# Fitting an antibody to the surface of ThiS

How do you grip a protein surface that mixes small hydrophobic groups, exposed backbone and charges of both signs? Every polar group you cover must give up some of its water, and every side chain you add needs room. That is the problem posed by a patch of strands and loops on our target, the bacterial thiamine biosynthesis protein ThiS.

Here is the target sequence: MTATLHINGRDEALPPDTPTVAALLAARGIAAGTRGVAVALNGAVVPARRWAETPLAPGDRIEIVRPLQGG

And here is our starting antibody Fv: VH: QVQLVQSGAEVKKPGASVKVSCKGSGYTFSTFSLHWVRQAPGQRLEWIGEILPELNLIKYNQKFKGRVTLTVDISASTAYMELSSLRSEDTAVYYCARVEGHVNYAEALAIWGQGTLVTVSS VL: DVVMTQSPLSLPVTPGEPASISCRSSQSLLFSNAYNYLNWYLQKPGQSPQLLIYGASNRASGVPDRFSGSGSGTDFTLKISRVEAEDVGVYYCMQNLQTPYTFGQGTKVEIK

Residues are numbered sequentially along each chain, not by an antibody convention. All the structures and binding effects we discuss are computed, and none is measured. We compare each mutant with the reference, meaning the best design so far.

## 1. Heavy-chain L57E

We begin in CDR-H2, where heavy-chain L57 rests against target E63. The mutation swaps this leucine for glutamate.

Predicted affinity after L57E is essentially unchanged, so the starting design remains the reference. The new carboxylate sits near the like charge of target E63, and heavy-chain L55 loses contact with target A38. You might expect a penalty, but perhaps water screens the repulsion.

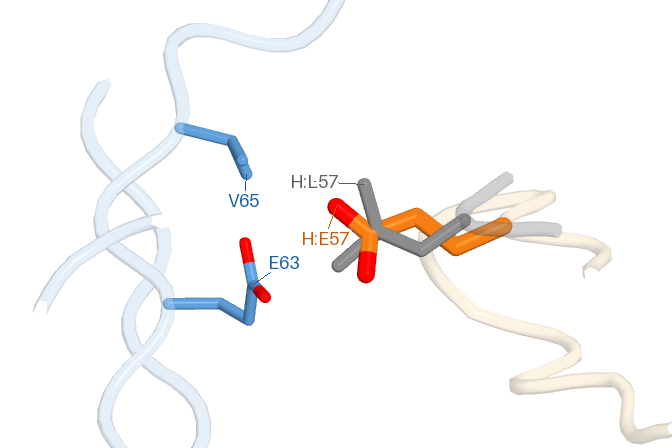
Heavy-chain L57E, with the old side chain in gray, the new one in orange, and target E63 and V65 in blue. Dashes in these pictures mark polar contacts in a single prediction; only those that persist from model to model count as bonds in the text.

## 2. Light-chain N96H

In CDR-L3, light-chain N96 hydrogen-bonds through its backbone to target R61. Here it becomes histidine.

With N96H, the antibody is predicted to bind more tightly, and this mutant becomes the reference. The backbone bond persists, while light-chain Y101 loses its own hydrogen bond to target R61. These contacts do not explain the gain.

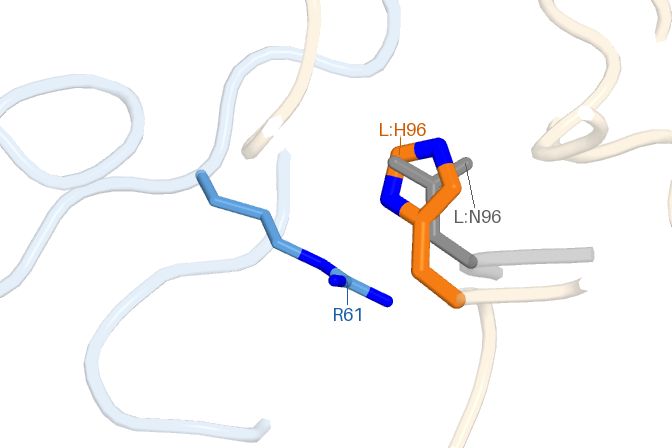
Light-chain N96H beside target R61.

## 3. Heavy-chain L52S

Heavy-chain L52, in CDR-H2, only grazes target A40, G43 and V45. What happens with a small, polar serine?

Versus the reference, L52S is predicted to bind far worse, so leucine stays. The mutant cannot be placed reliably on the target, which leaves us no new contacts to inspect. Possibly leucine fills space over this nonpolar patch or supports its own loop in a way serine cannot.

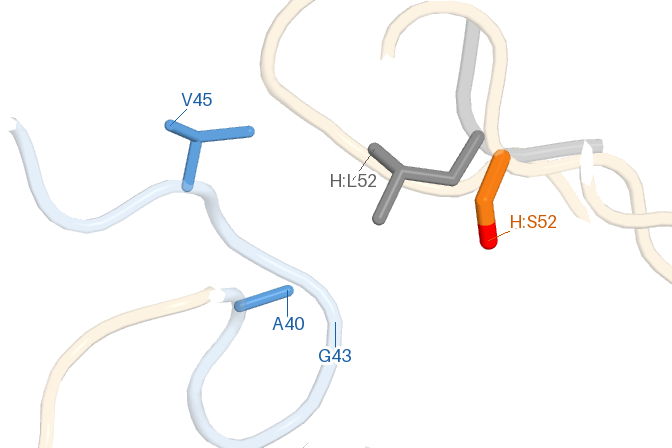
Heavy-chain L52S with target A40, G43 and V45.

## 4. Light-chain Y101D

Light-chain Y101, in CDR-L3, now makes only glancing contact with target R61. Aspartate puts a negative charge at this position.

Against the target, the Y101D mutant is expected to perform worse than the reference, and we keep tyrosine. Aspartate finds no lasting contact with ThiS. It is probably too short to reach the arginine, and the lost ring may have helped support the neighboring loops.

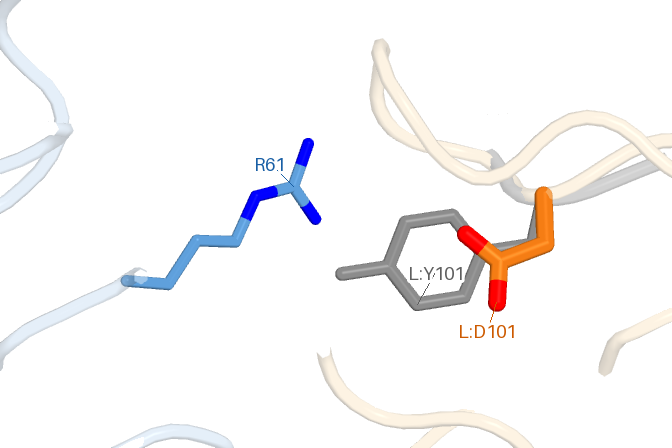
Light-chain Y101D and target R61.

## 5. Heavy-chain T31Y

Over in CDR-H1, heavy-chain T31 lies against target V45, and their backbones share a hydrogen bond. We replace threonine with tyrosine.

Computed affinity improves after T31Y, so we carry it forward. Tyrosine keeps the same backbone bond and the same packing partner. It may cover the valine better or suit the local backbone shape, but the contacts alone cannot tell us.

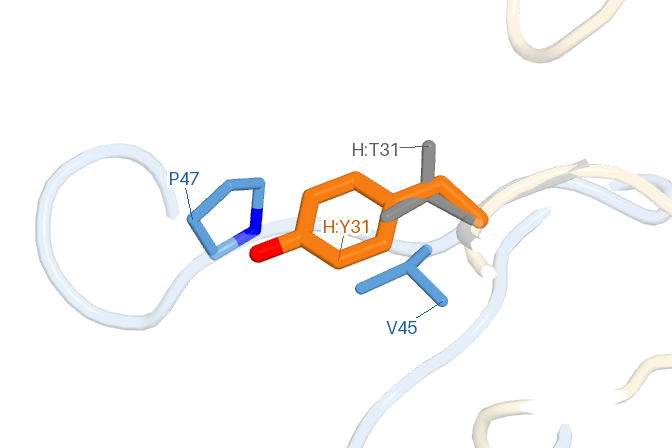
Heavy-chain T31Y near target V45 and P47.

## 6. Heavy-chain V103R

Heavy-chain V103, in CDR-H3, just brushes target N42. The mutation trades this short hydrophobic side chain for a long, positive one.

With V103R, the modelled antibody binds more tightly, giving us a new reference. Arginine settles against target P55. The likely advantage is reach, since it extends to a part of the target that valine does not touch. Its charge may also suit a loop that carries target D60.

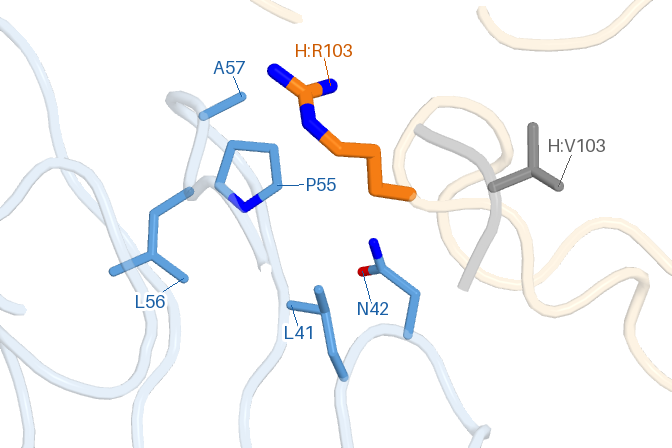
Heavy-chain V103R with target L41, N42, P55, L56 and A57.

## 7. Heavy-chain E107A

In the current reference, heavy-chain E107 of CDR-H3 leans on target R61 and forms a salt bridge with it. Alanine removes the charge and most of the side chain.

Versus the reference, E107A is predicted to bind about equally well, and glutamate stays. Alanine has no persistent target contact, while light-chain Y37 picks up packing against target G59. The salt bridge may do little more than repay the cost of taking water away from its charges.

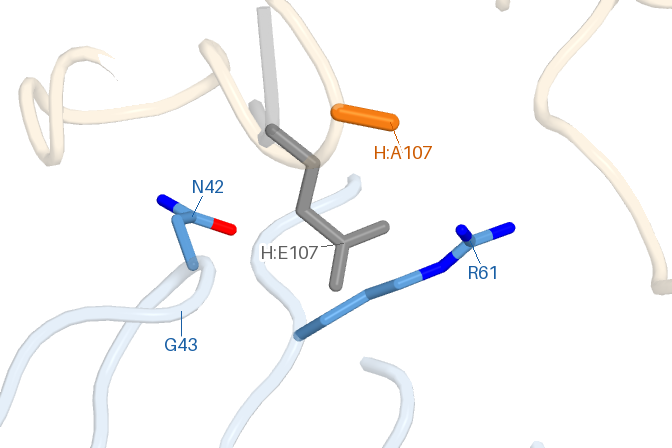
Heavy-chain E107A with target N42, G43 and R61.

## 8. Light-chain S32W

Light-chain S32, in CDR-L1, hydrogen-bonds to the backbone of target T2 and T4. It also packs against T4 and bonds to its side chain. Now we put a bulky tryptophan there.

Against the target, the S32W mutant performs on par with the reference in the predictions, so we retain serine. Tryptophan keeps the packing with target T4 and exchanges serine's hydrogen bonds for a bond to target D11. The two arrangements seem to be worth about the same.

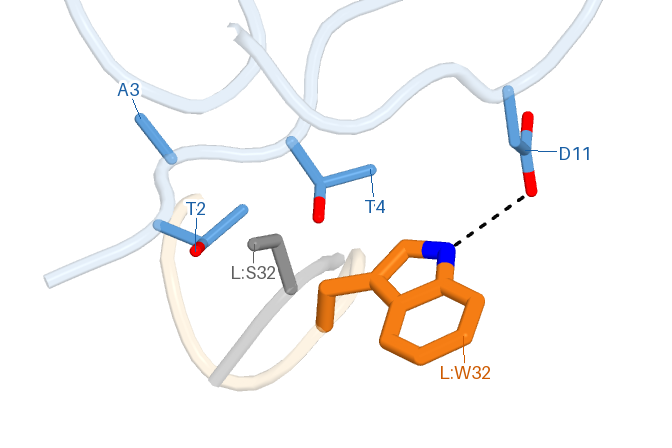
Light-chain S32W with target T2, A3, T4 and D11.

## 9. Heavy-chain Y31I

We return to heavy-chain Y31, with its backbone bond and packing to target V45. Isoleucine offers a branched, aliphatic alternative.

Predicted affinity falls after Y31I, and tyrosine stays. The interactions with target V45 survive. Elsewhere, light-chain Y37 gains packing with target H6, and heavy-chain L55 loses it with target E63. That gives no clear explanation, but notice that isoleucine and threonine both branch at the beta carbon, which may fit this backbone pairing poorly.

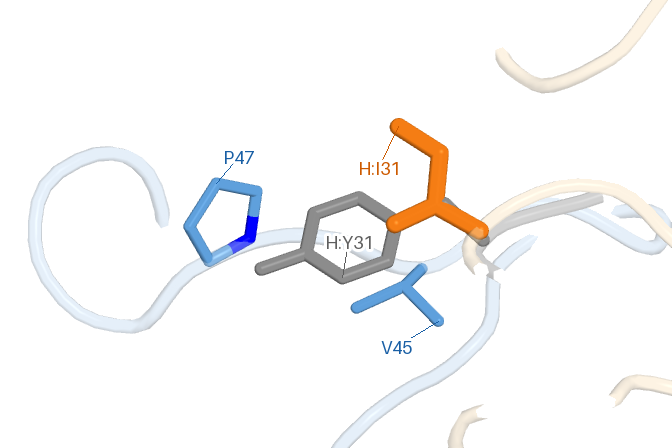
Heavy-chain Y31I near target V45 and P47.

## 10. Heavy-chain L52Y

Heavy-chain L52 is in light contact with target A40 and G43. We have tried a smaller residue here, and tyrosine is a larger one.

With L52Y, the antibody is predicted to bind less tightly, so we keep leucine. Yet tyrosine packs against target A40, G43 and E63. Heavy-chain K59 gains a salt bridge to target E63, and heavy-chain R103 gains one to target D60, along with a hydrogen bond to the backbone of target P55.

On the other side of the ledger, heavy-chain S33 loses its packing with target G43, and light-chain Y37 loses its hydrogen bond to target H6. The ring may nudge the interface into a poorer fit. Taken with serine, this suggests a preference for a medium-sized hydrophobic residue.

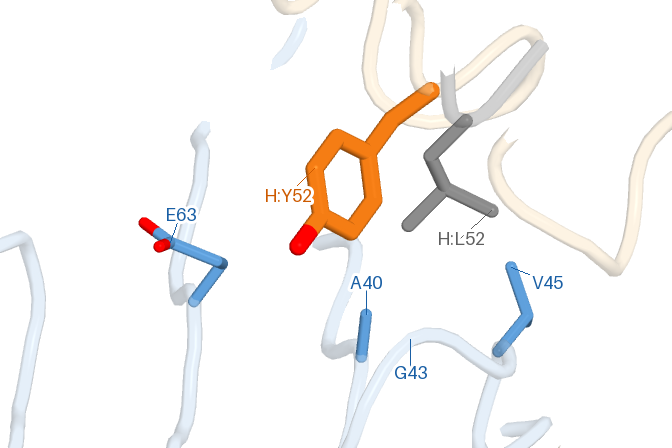
Heavy-chain L52Y with target A40, G43, V45 and E63.

## 11. Heavy-chain V99Y

Heavy-chain V99, in CDR-H3, sits against target G43. Here too we substitute tyrosine.

Versus the reference, V99Y is predicted to bind far worse, and valine remains. No trustworthy bound arrangement emerges, so we can only infer the cause. Glycine lets a partner come right up to the target's backbone, and a space that fits valine may have no room for a ring.

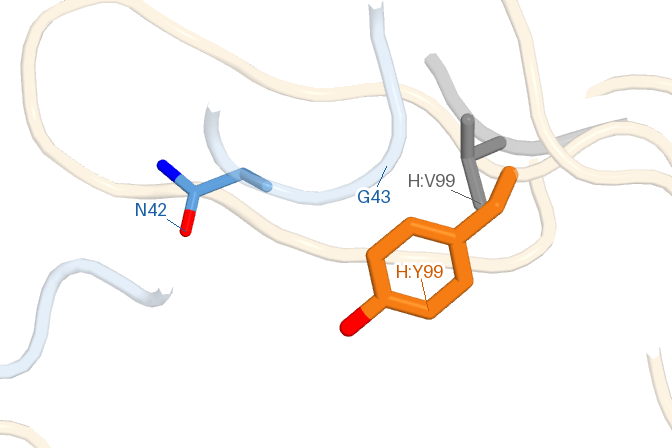
Heavy-chain V99Y laid onto the earlier design's pose, with target N42 and G43.

## 12. Heavy-chain A106K

Further along CDR-H3, heavy-chain A106 scarcely reaches target N42. Lysine adds length and a positive charge.

Against the target, the A106K mutant is computed to outperform the reference, and it takes over that role. Lysine lies along target G59 and D60 and forms a salt bridge with the aspartate. Heavy-chain R103 also gains packing with target L41. The benefit plausibly comes from pairing charges while covering more surface.

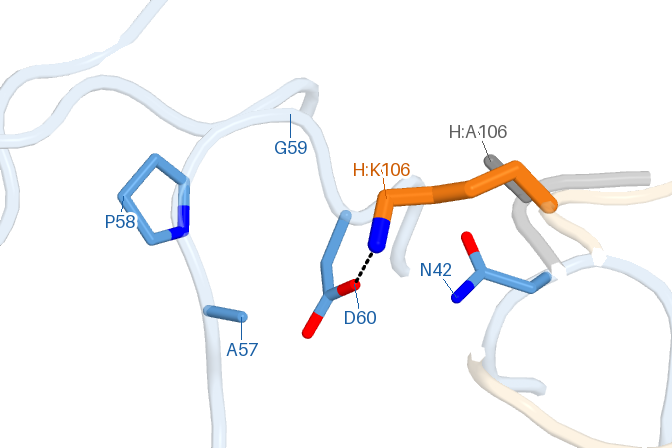
Heavy-chain A106K with target N42, A57, P58, G59 and D60.

## 13. Light-chain F31Y

Light-chain F31, in CDR-L1, spreads its ring across target T4, L5, H6, D11 and G59. Tyrosine adds just a hydroxyl.

Modelled affinity after F31Y is about the same, so phenylalanine stays. The ring keeps its packing, and new hydrogen bonds reach target T4, D11 and the backbone of L5. They may simply replace bonds that these groups would otherwise make with water.

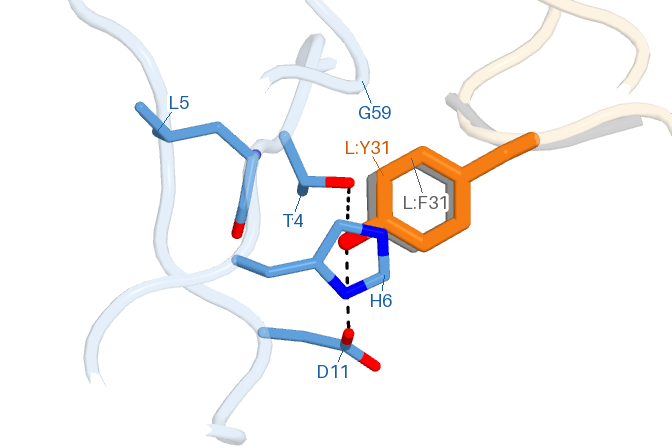
Light-chain F31Y with target T4, L5, H6, D11 and G59.

## 14. Heavy-chain Y31D

Heavy-chain Y31 still meets target V45 through packing and a backbone hydrogen bond. This time it becomes a small, charged aspartate.

With Y31D, the antibody is predicted to bind about as tightly, and the reference stands. Aspartate preserves both interactions, so an aromatic ring is apparently unnecessary. Like tyrosine, and unlike threonine or isoleucine, aspartate has no beta branch. That explanation fits all four residues, though it remains an inference.

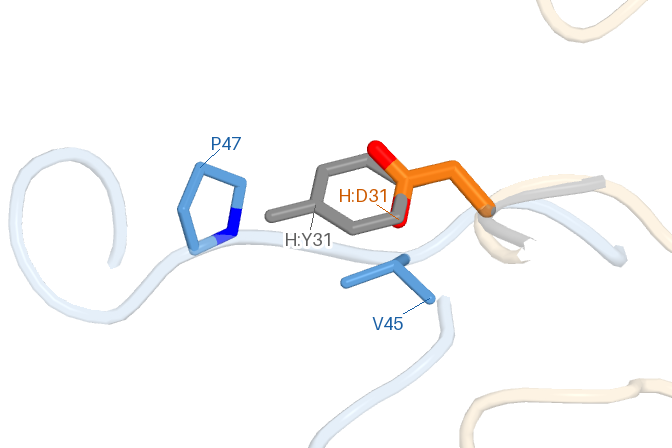
Heavy-chain Y31D near target V45 and P47.

## 15. Heavy-chain S33Q

Heavy-chain S33, in CDR-H1, touches target G43 and pairs with it backbone to backbone. Glutamine lengthens the side chain.

Versus the reference, S33Q is expected to bind about equally well, so we keep serine. The contacts with target G43 hold, while heavy-chain K106 gains packing with target N42, and heavy-chain E107 with target R61. The swap is probably tolerated because the hydrogen bond here belongs to the main chain.

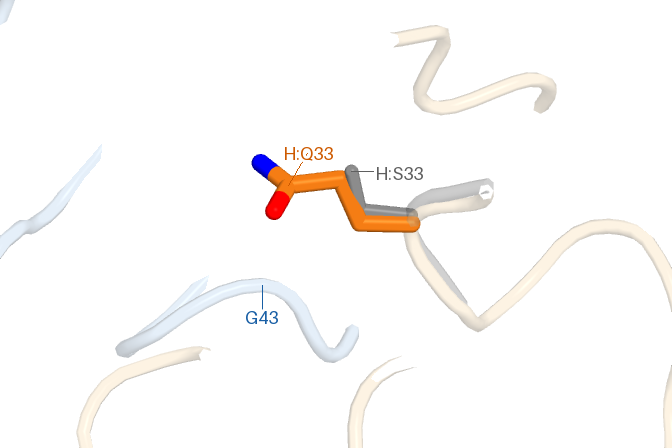
Heavy-chain S33Q beside target G43.

## What ThiS asks of a binder

The best design of the series combines heavy-chain T31Y+V103R+A106K with light-chain N96H, and it is predicted to bind far better than the starting antibody.

Here is its sequence: VH: QVQLVQSGAEVKKPGASVKVSCKGSGYTFSYFSLHWVRQAPGQRLEWIGEILPELNLIKYNQKFKGRVTLTVDISASTAYMELSSLRSEDTAVYYCARVEGHRNYKEALAIWGQGTLVTVSS VL: DVVMTQSPLSLPVTPGEPASISCRSSQSLLFSNAYNYLNWYLQKPGQSPQLLIYGASNRASGVPDRFSGSGSGTDFTLKISRVEAEDVGVYYCMQHLQTPYTFGQGTKVEIK

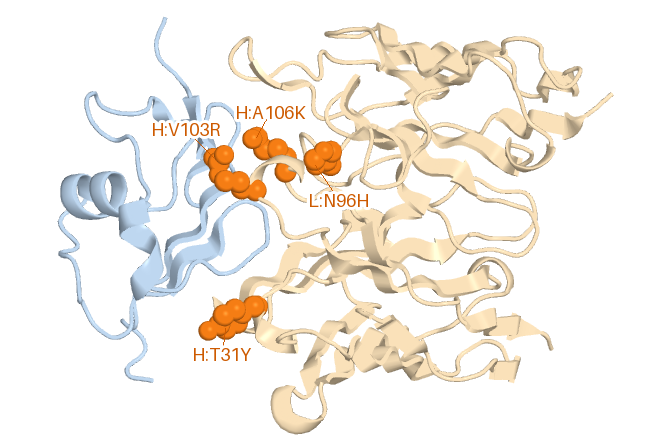
The whole final complex, with the target in pale blue, the antibody in pale orange, and side chains that differ from the start as orange spheres.

The predictions favor a close fit around target G43 and V45, whose backbones pair with heavy-chain positions 33 and 31, respectively. Serine or glutamine serves at heavy-chain 33, while heavy-chain 31 accepts tyrosine or aspartate and seems to dislike beta branching. Nearby, the favored residues are the moderately sized, hydrophobic heavy-chain L52 and V99.

Toward the target loop running from P55 to D60, the predictions favor long, positive side chains at heavy-chain 103 and 106. In the final model, both pack against that loop and form salt bridges with target D60.

On the light chain, either phenylalanine or tyrosine at position 31 covers the strand around target T4. Near target R61, histidine is favored over asparagine at light-chain 96, for reasons the contacts leave open.

Above all, the predictions argue against serine at heavy-chain 52 and tyrosine at heavy-chain 99. They also disfavor tyrosine at heavy-chain 52 and aspartate in place of the ring at light-chain 101. Extra hydrogen bonds and salt bridges do not reliably raise predicted affinity here, so the favored approach is to reach toward target D60 while preserving the fit around target G43.